Q: The target is the SirB1 N-terminal domain-containing protein from Solirubrobacter, possibly just one domain of it: MSGCPAHAELALSVAYDLGCALDGTDAALAALAAELAPGDPFDELEAVRALCGTFGRGPALLLPDVLRSRAGDPAGVALAVAAAARRAGLGIDVVGHDDTLLLAHPDTPLVVEAGGRILDGRTLGVDLEWRCAHETAATILDRISGRAERTGDLALATAARALTLTLPLEDDSRDYRVREHARLLSRLN

The starting design is a 67-residue minibinder: DEERESSFKEAAEIISELDKKDDLSEEERRALSTLKSAYELAKRSPSPYVIEYFRRALNKIKKPLKK

Predicted structure:
């Protein structure tokens, strides 16, 4: 996987394109990163687990909203903490399955859930894959689109889906998203 | 074997003792929460990585924490 931007960079671009104010986001991210320090894999996992545990539950998915409220959807919290970890120089990055995002270190099979729980990734019964910034953004956008559609905000649902089409995703994944975007457009008309 | 069982006993005793207190610092509460989570995971899935994570959590709570 080449040419992938940093998680925070792409997440902020997505938020901006969806109309989210970005004021204060860099400072908030820096404050989160200041709570973390590089170490061995176990210390880094525990640090991100603890940081995840300080976030509340909520619907926020866009990085500025998650940081501003210190709360959000599990996927949004995972993204925010991964961005902070990257800024702080940790080896922590995003793994996932389906629409679930978790935090992991490459030197151990342990993973962190956004609620602040550590799990043994080998016992989850699903295959976990590393998610680059583009794949993570796609997951966030899919969740935004789905939630917006369920609540009747078809404009937001369509806009979020349209943004996924700008991402360099695999052909099968892209075809699905093209069909979903077309479906949403037909509902708007 | 005996070392692991001894560590589990010690963890259970520490958790029981600290759960009774209502004057724990933020750092102490965090360490207790970590130990509880690690203890339950280690009992369910005692892989080498999980046991190491558990031992680290136990060691941190056994050492005095300064404010």
């Amino acid at each position: 996987m080449s040419g992938c931007p940093a998680h925070a960079e792409l997440a902020l671009s997505v938020a901006y394109d969806l109309g989210c104010a970005l004021d204060g986001t860099d400072a908030a991210l820096a404050a989160l990163a200041a709570e973390l320090a590089p170490g061995d894999p176990f210390d880094e996992l525990e640090a991100v687990r603890a940081l995840c545990g300080t976030f509340g539950r909520g619907p926020a998915l866009l990085l500025p909203d998650v940081l501003r409220s210190r709360a959000g959807d599990p996927a949004g919290v995972a993204l925010a903490v991964a961005a902070a970890a990257r800024r702080a120089g940790l080896g922590i990055d995003v793994v996932g399955h389906d629409d679930t995002l978790l935090l992991a270190h490459p030197d151990t099979p342990l993973v962190v859930e956004a609620g602040g729980r550590i799990l043994d990734g080998r016992t989850l019964g699903v295959d976990l894959e590393w998610r680059c910034a583009h794949e993570t953004a796609a997951t966030i956008l899919d969740r935004i689109s789905g939630r917006a559609e369920r609540t009747g905000d078809l404009a937001l649902a369509t806009a979020a889906r349209a943004l996924t089409l700008t991402l360099p995703l695999e052909d099968d994944s892209r075809d699905y998203r093209v069909r979903e975007h077309a479906r949403l457009l037909s509902r708007l008309n | 074997d005996e070392e692991r069982e001894s560590s589990f006993k010690e963890a259970a005793e520490i958790i029981s003792e600290l759960d009774k207190k209502d004057d724990l610092s933020e750092e102490e509460r965090r360490a207790l929460s970590t130990l509880k989570s690690a203890y339950e995971l280690a009992k369910r899935s005692p892989s080498p990585y999980v046991i190491e994570y558990f031992r680290r959590a136990l060691n941190k709570i056994k050492k005095p924490l300064k404010k």

How does it sit on the target?

A: The prediction finds no reliable placement for it. All structures and outcomes here are computed, with nothing measured in a lab.

Q: Does arginine in place of the binder's Thr34 improve predicted binding?

A: No, it is about on a par. With either side chain at this position in helix 2, the binder has no settled pose. The starting design remains the current lead.

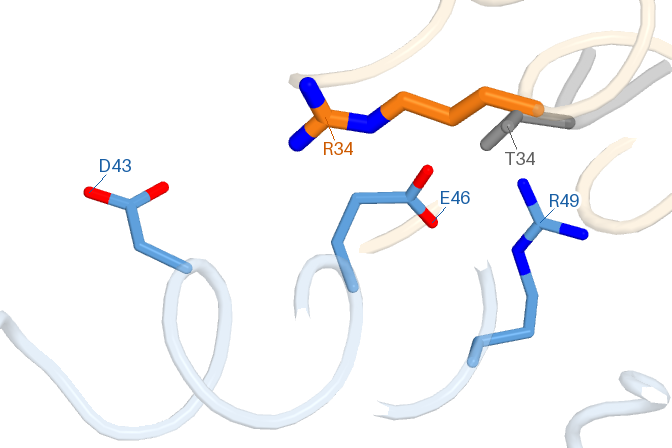
Arginine in place of Thr34 near target Asp43, Glu46 and Arg49, with the old side chain gray, the new one orange and target residues blue. Here and below, any dashes link polar atoms that lie close in one sampled model; the discussion ignores those that don't recur across predictions.

Q: What happens with leucine in place of Tyr53?

A: Predicted binding decreases. Helix 3 gives up an aromatic ring and a hydroxyl, but neither design docks reliably, so no contact can be blamed.

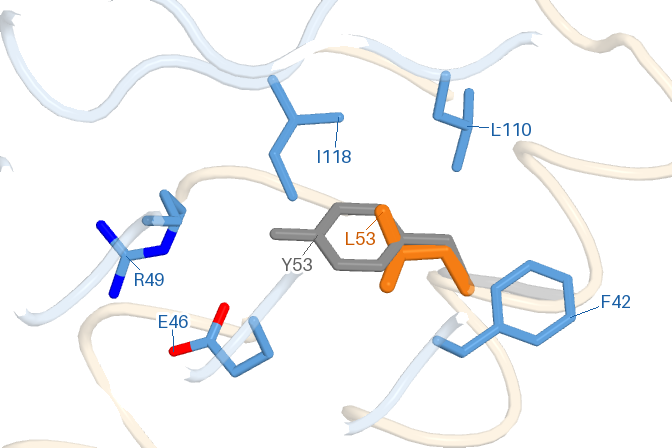
Leucine in place of Tyr53, with target Phe42, Glu46, Arg49, Leu110 and Ile118.

Q: Is histidine in place of Leu41 better, worse or the same?

A: Worse, in the prediction. A hydrophobic side chain in helix 2 becomes a polar ring, and the placement stays uncertain.

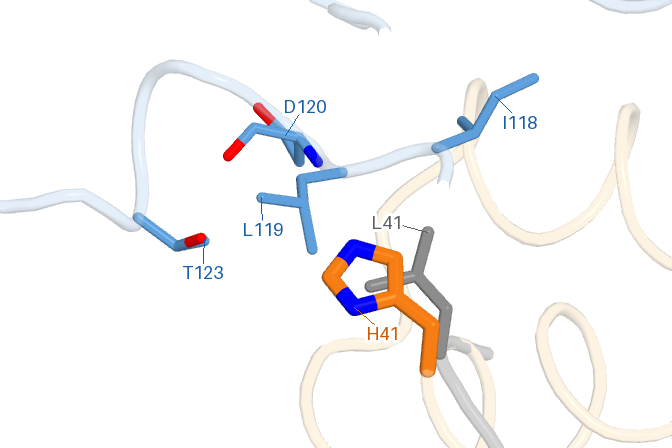
Histidine in place of Leu41, with target Ile118, Leu119, Asp120 and Thr123.

Q: True or false: methionine in place of Arg30, with tryptophan in place of Glu52, would outperform the current lead.

A: False, it is predicted to underperform. Helices 2 and 3 each trade a charge for a hydrophobic group, without a clear interface emerging.

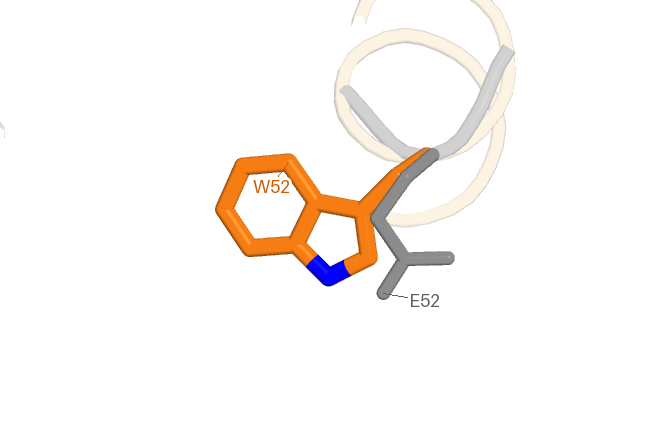
Tryptophan in place of Glu52, with the old binder overlaid on the new pose and no target residue close enough to draw.

Q: Does arginine in place of Ser45 improve binding?

A: No, predicted binding declines. This puts a long, positive side chain in the loop between helices 2 and 3, but there are no dependable contacts to explain the drop.

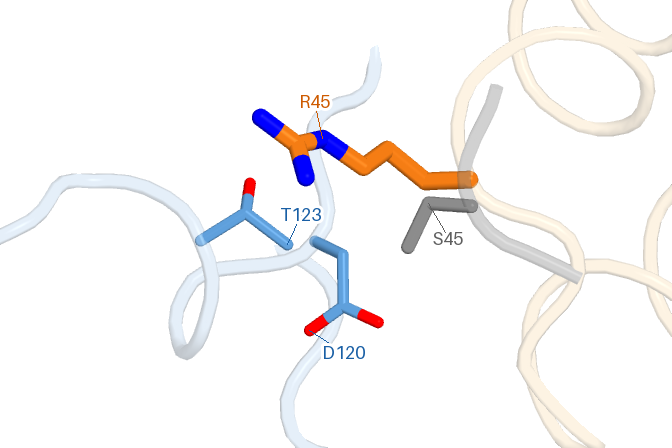
Arginine in place of Ser45, with target Asp120 and Thr123.

Q: What do valine in place of Arg30 and isoleucine in place of Arg56 do together?

A: Modelled binding decreases. Helices 2 and 3 each lose a positive charge, the pose is still unresolved, and the two effects cannot be separated.

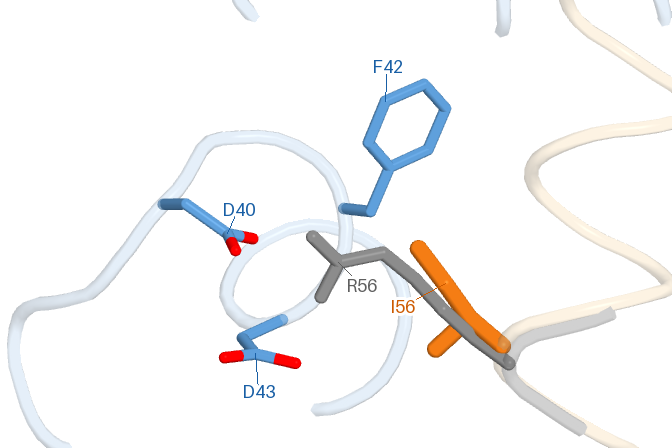
Isoleucine in place of Arg56, with target Asp40, Phe42 and Asp43.

Q: Is alanine in place of Arg56 alone better, worse or the same?

A: It is predicted to be worse. That suggests the arginine contributes something, though without a trustworthy pose its role is unclear.

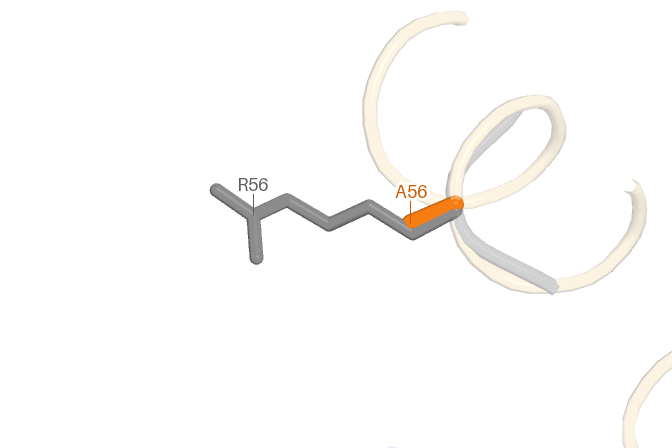
Alanine in place of Arg56, with the old binder overlaid on the new pose and no target residue near enough to show.

Q: True or false: aspartate in place of Tyr49 would outperform the current lead.

A: True, by the prediction, and the binder now takes a defined pose. Asp49, in helix 3, rests against the target's Phe42, Pro109 and Leu110 and hydrogen-bonds to its Thr108. A short, polar side chain may fit beside this target loop where the bulky tyrosine does not. This mutant becomes the current lead.

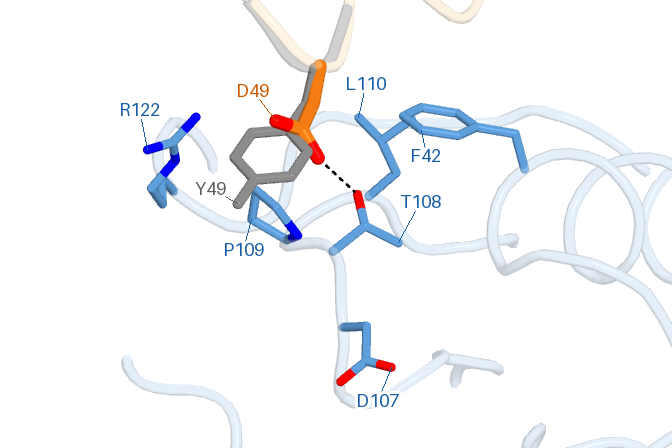
Aspartate in place of Tyr49, with target Phe42, Asp107, Thr108, Pro109, Leu110 and Arg122.

Q: Does asparagine in place of Val50, with isoleucine in place of Tyr53, improve binding?

A: No, predicted binding declines sharply and the pose is lost. In the current lead, Val50 lies against the target's Asp120, while Tyr53 covers its Phe42, Leu110 and Ile118 and hydrogen-bonds to Glu46. Isoleucine offers neither the broad ring nor the hydroxyl, although either mutation could be responsible.

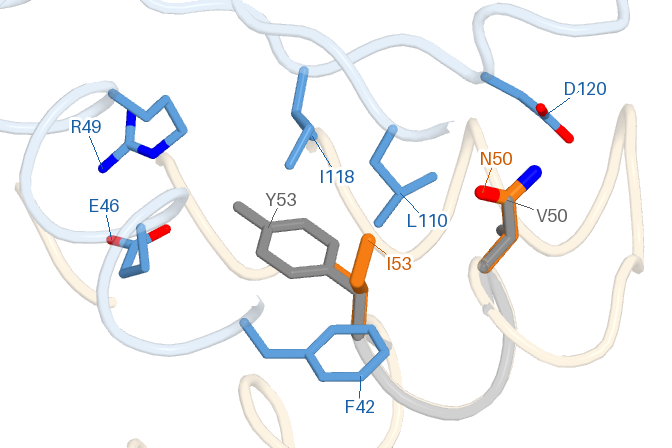
Asparagine in place of Val50 and isoleucine in place of Tyr53, overlaid on the earlier pose with target Phe42, Glu46, Arg49, Leu110, Ile118 and Asp120.

Q: What happens with aspartate in place of the binder's Glu40?

A: Predicted binding stays put. Neither acid makes a lasting target contact from this spot in helix 2, which probably explains the indifference. The current lead is unchanged.

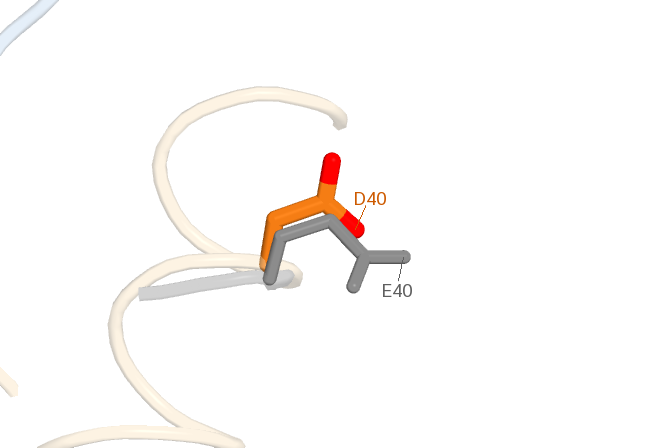
Aspartate in place of Glu40, with no target residue close enough to draw.

Q: Is leucine in place of Arg30, with glutamine in place of Leu41, better, worse or the same?

A: Worse, as modelled. Arg30 only grazes the target's Arg49, whereas Leu30 packs against its Ala50. Leu41 touches target Ile118 and Leu119, but Gln41 keeps only Leu119, and the binder's Ser45 loses its hydrogen bond to target Asp120. A polar amide may suit those hydrophobic neighbors poorly, but the pair leaves the cause open.

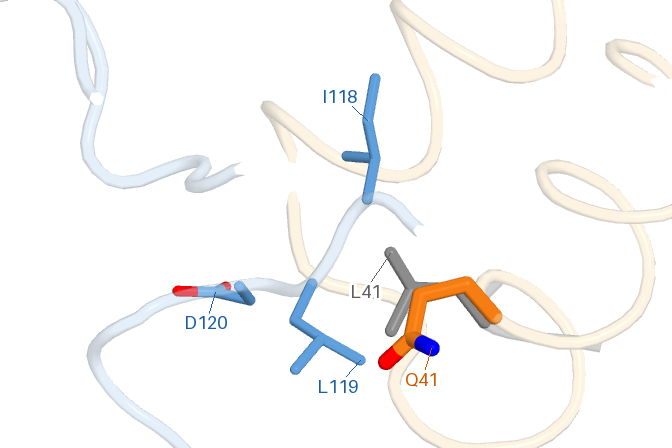
Glutamine in place of Leu41, with target Ile118, Leu119 and Asp120.

Q: True or false: lysine in place of Glu52 would outperform the current lead.

A: False, it is expected to underperform. Glu52 leans on the target's Phe42, and with lysine the pose becomes uncertain. That packing alone does not explain why reversing the charge hurts.

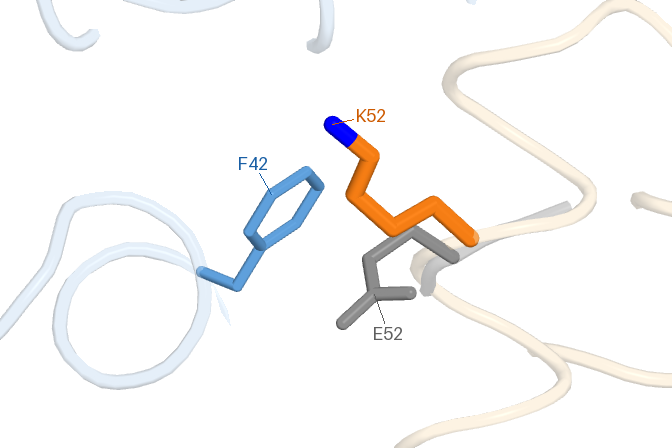
Lysine in place of Glu52, with target Phe42.

Q: Does tyrosine in place of Ser45, with glutamine in place of Glu52, improve binding?

A: No, predicted binding declines steeply, and no reliable pose remains. Ser45 in the current lead hydrogen-bonds to target Asp120, and Glu52 meets target Phe42. A large ring might crowd the loop, or the lost charge might matter, but this mutant cannot distinguish the two.

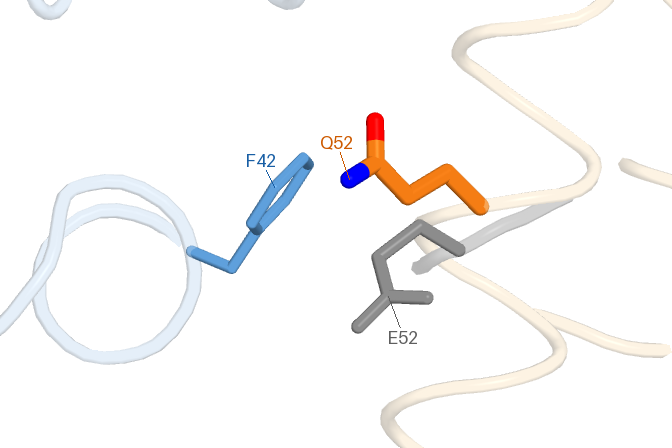
Glutamine in place of Glu52, with target Phe42.

Q: What happens with alanine in place of Leu41?

A: Predicted binding increases greatly. Leucine packs against target Ile118 and Leu119, while alanine just brushes Ile118. Elsewhere, the binder's Ser37 gains packing against target Arg49, and its Arg44 comes near the like-charged target Arg117. The hydrogen bonds from Thr34 to target Arg49 and from Ser45 to target Asp120 disappear, as does Tyr53's contact with target Leu110.

Those contacts do not readily explain the gain. Perhaps a small side chain lets helix 2 settle better, which would also fit the poorer results with histidine and glutamine here. This mutant is now the current lead.

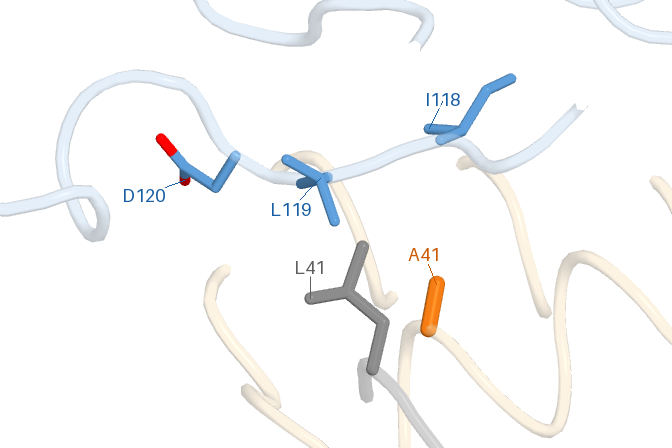
Alanine in place of Leu41, with target Ile118, Leu119 and Asp120.

Q: Is isoleucine in place of Arg56, on its own, better, worse or the same?

A: Far worse, in the prediction. Arg56 forms salt bridges with the target's Asp40 and Asp43 and lies against its Phe42. Isoleucine cannot pair with acids, which is probably why the binder loses its defined placement.

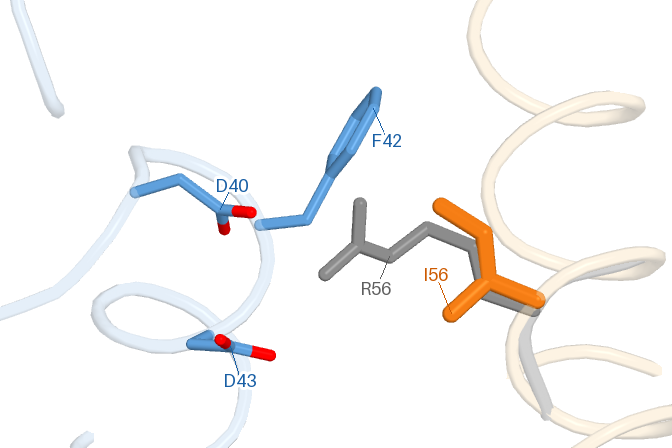
Isoleucine in place of Arg56, with target Asp40, Phe42 and Asp43.

Q: True or false: lysine in place of Arg56 would outperform the current lead.

A: False, it is predicted to fall far short. Lysine keeps the contacts with target Asp40 and Phe42 but misses Asp43, and the binder's Asp49 loses its hydrogen bond to target Thr108. Charge alone seems insufficient: arginine's broad guanidinium group can span two acids more easily than lysine's single amine.

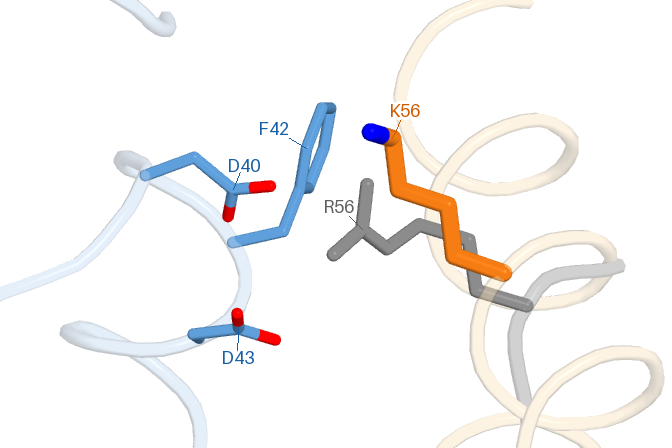
Lysine in place of Arg56, with target Asp40, Phe42 and Asp43.

Q: Does glutamate in place of Thr34, with aspartate in place of Arg44, improve binding?

A: Yes, predicted binding improves. Thr34 packs against and hydrogen-bonds to target Glu46, whereas Glu34 keeps the packing but brings like charges together. Arg44 hydrogen-bonds to the backbone of target Ile118 yet sits near the positive Arg117. Asp44 gives up that bond and only skims Arg117.

The binder's Lys60 also gains a salt bridge to target Asp43, while Tyr53 stops packing against Glu46. Relieved repulsion and the new salt bridge may outweigh the costs, but neither mutation can be credited alone. Both enter the current lead.

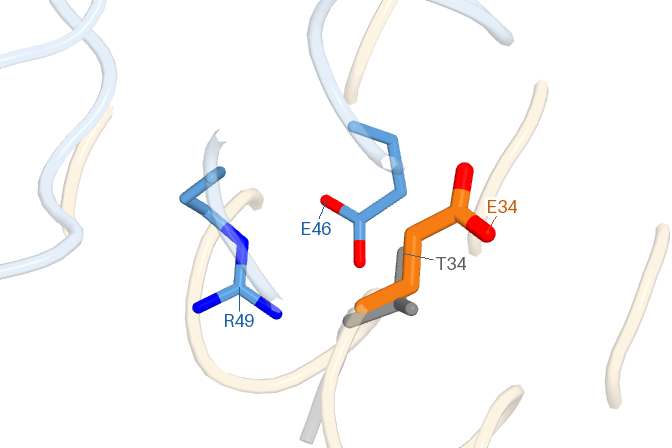
Glutamate in place of Thr34, with target Glu46 and Arg49.

Q: What happens with arginine in place of Tyr53?

A: Predicted binding decreases sharply, leaving no dependable pose. Tyrosine packs against target Phe42 and Ile118 and hydrogen-bonds to Glu46. Arginine could in principle pair with that acid, but its result, together with those for leucine and isoleucine, suggests the site prefers an aromatic ring with a polar tip.

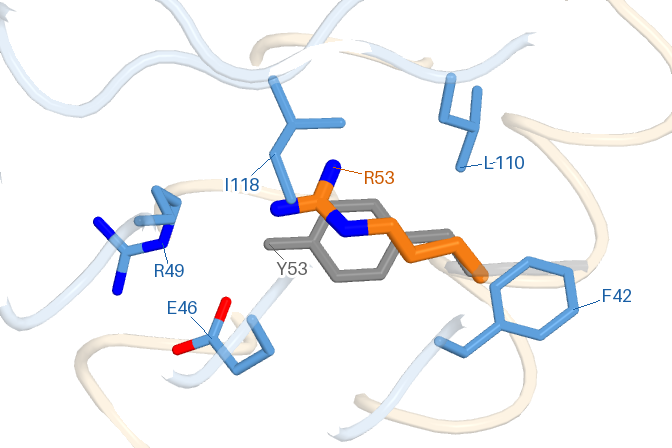
Arginine in place of Tyr53, overlaid on the earlier pose with target Phe42, Glu46, Arg49, Leu110 and Ile118.

Q: Which design is best overall?

A: The one with glutamate in place of Thr34, alanine in place of Leu41, aspartate in place of Arg44 and aspartate in place of Tyr49: DEERESSFKEAAEIISELDKKDDLSEEERRALSELKSAYEAAKDSPSPDVIEYFRRALNKIKKPLKK

It is predicted to bind far better than the starting design, with a confidently modelled interface.

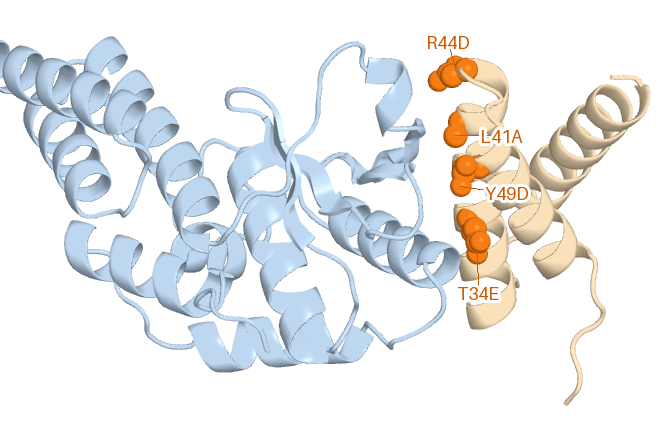
The final complex, with the target pale blue, the binder pale orange and side chains that differ from the start as orange spheres.

Q: What does this target want from a binder?

A: The predictions favor an interface carried mainly by helix 3. They favor arginine at 56 to bridge target Asp40 and Asp43, and tyrosine at 53 to cover Phe42 and Ile118 while bonding to Glu46. A short acid suits 49, where aspartate ends up hydrogen-bonded to target Thr108 and salt-bridged to Arg122, despite the nearby Asp120.

In support, the binder's Glu52 lies against target Phe42, its Lys60 pairs with Asp43, and its Ser47 and Val50 meet Asp120. On helix 2, Ser33 and Ser37 hydrogen-bond to target Arg49. The predictions favor a small side chain at 41 and, as a pair, acids at 34 and 44.

They disfavor bulk at 41 or 49, lysine at 52, aliphatic or positive replacements for Tyr53, and giving up Arg56, even for lysine.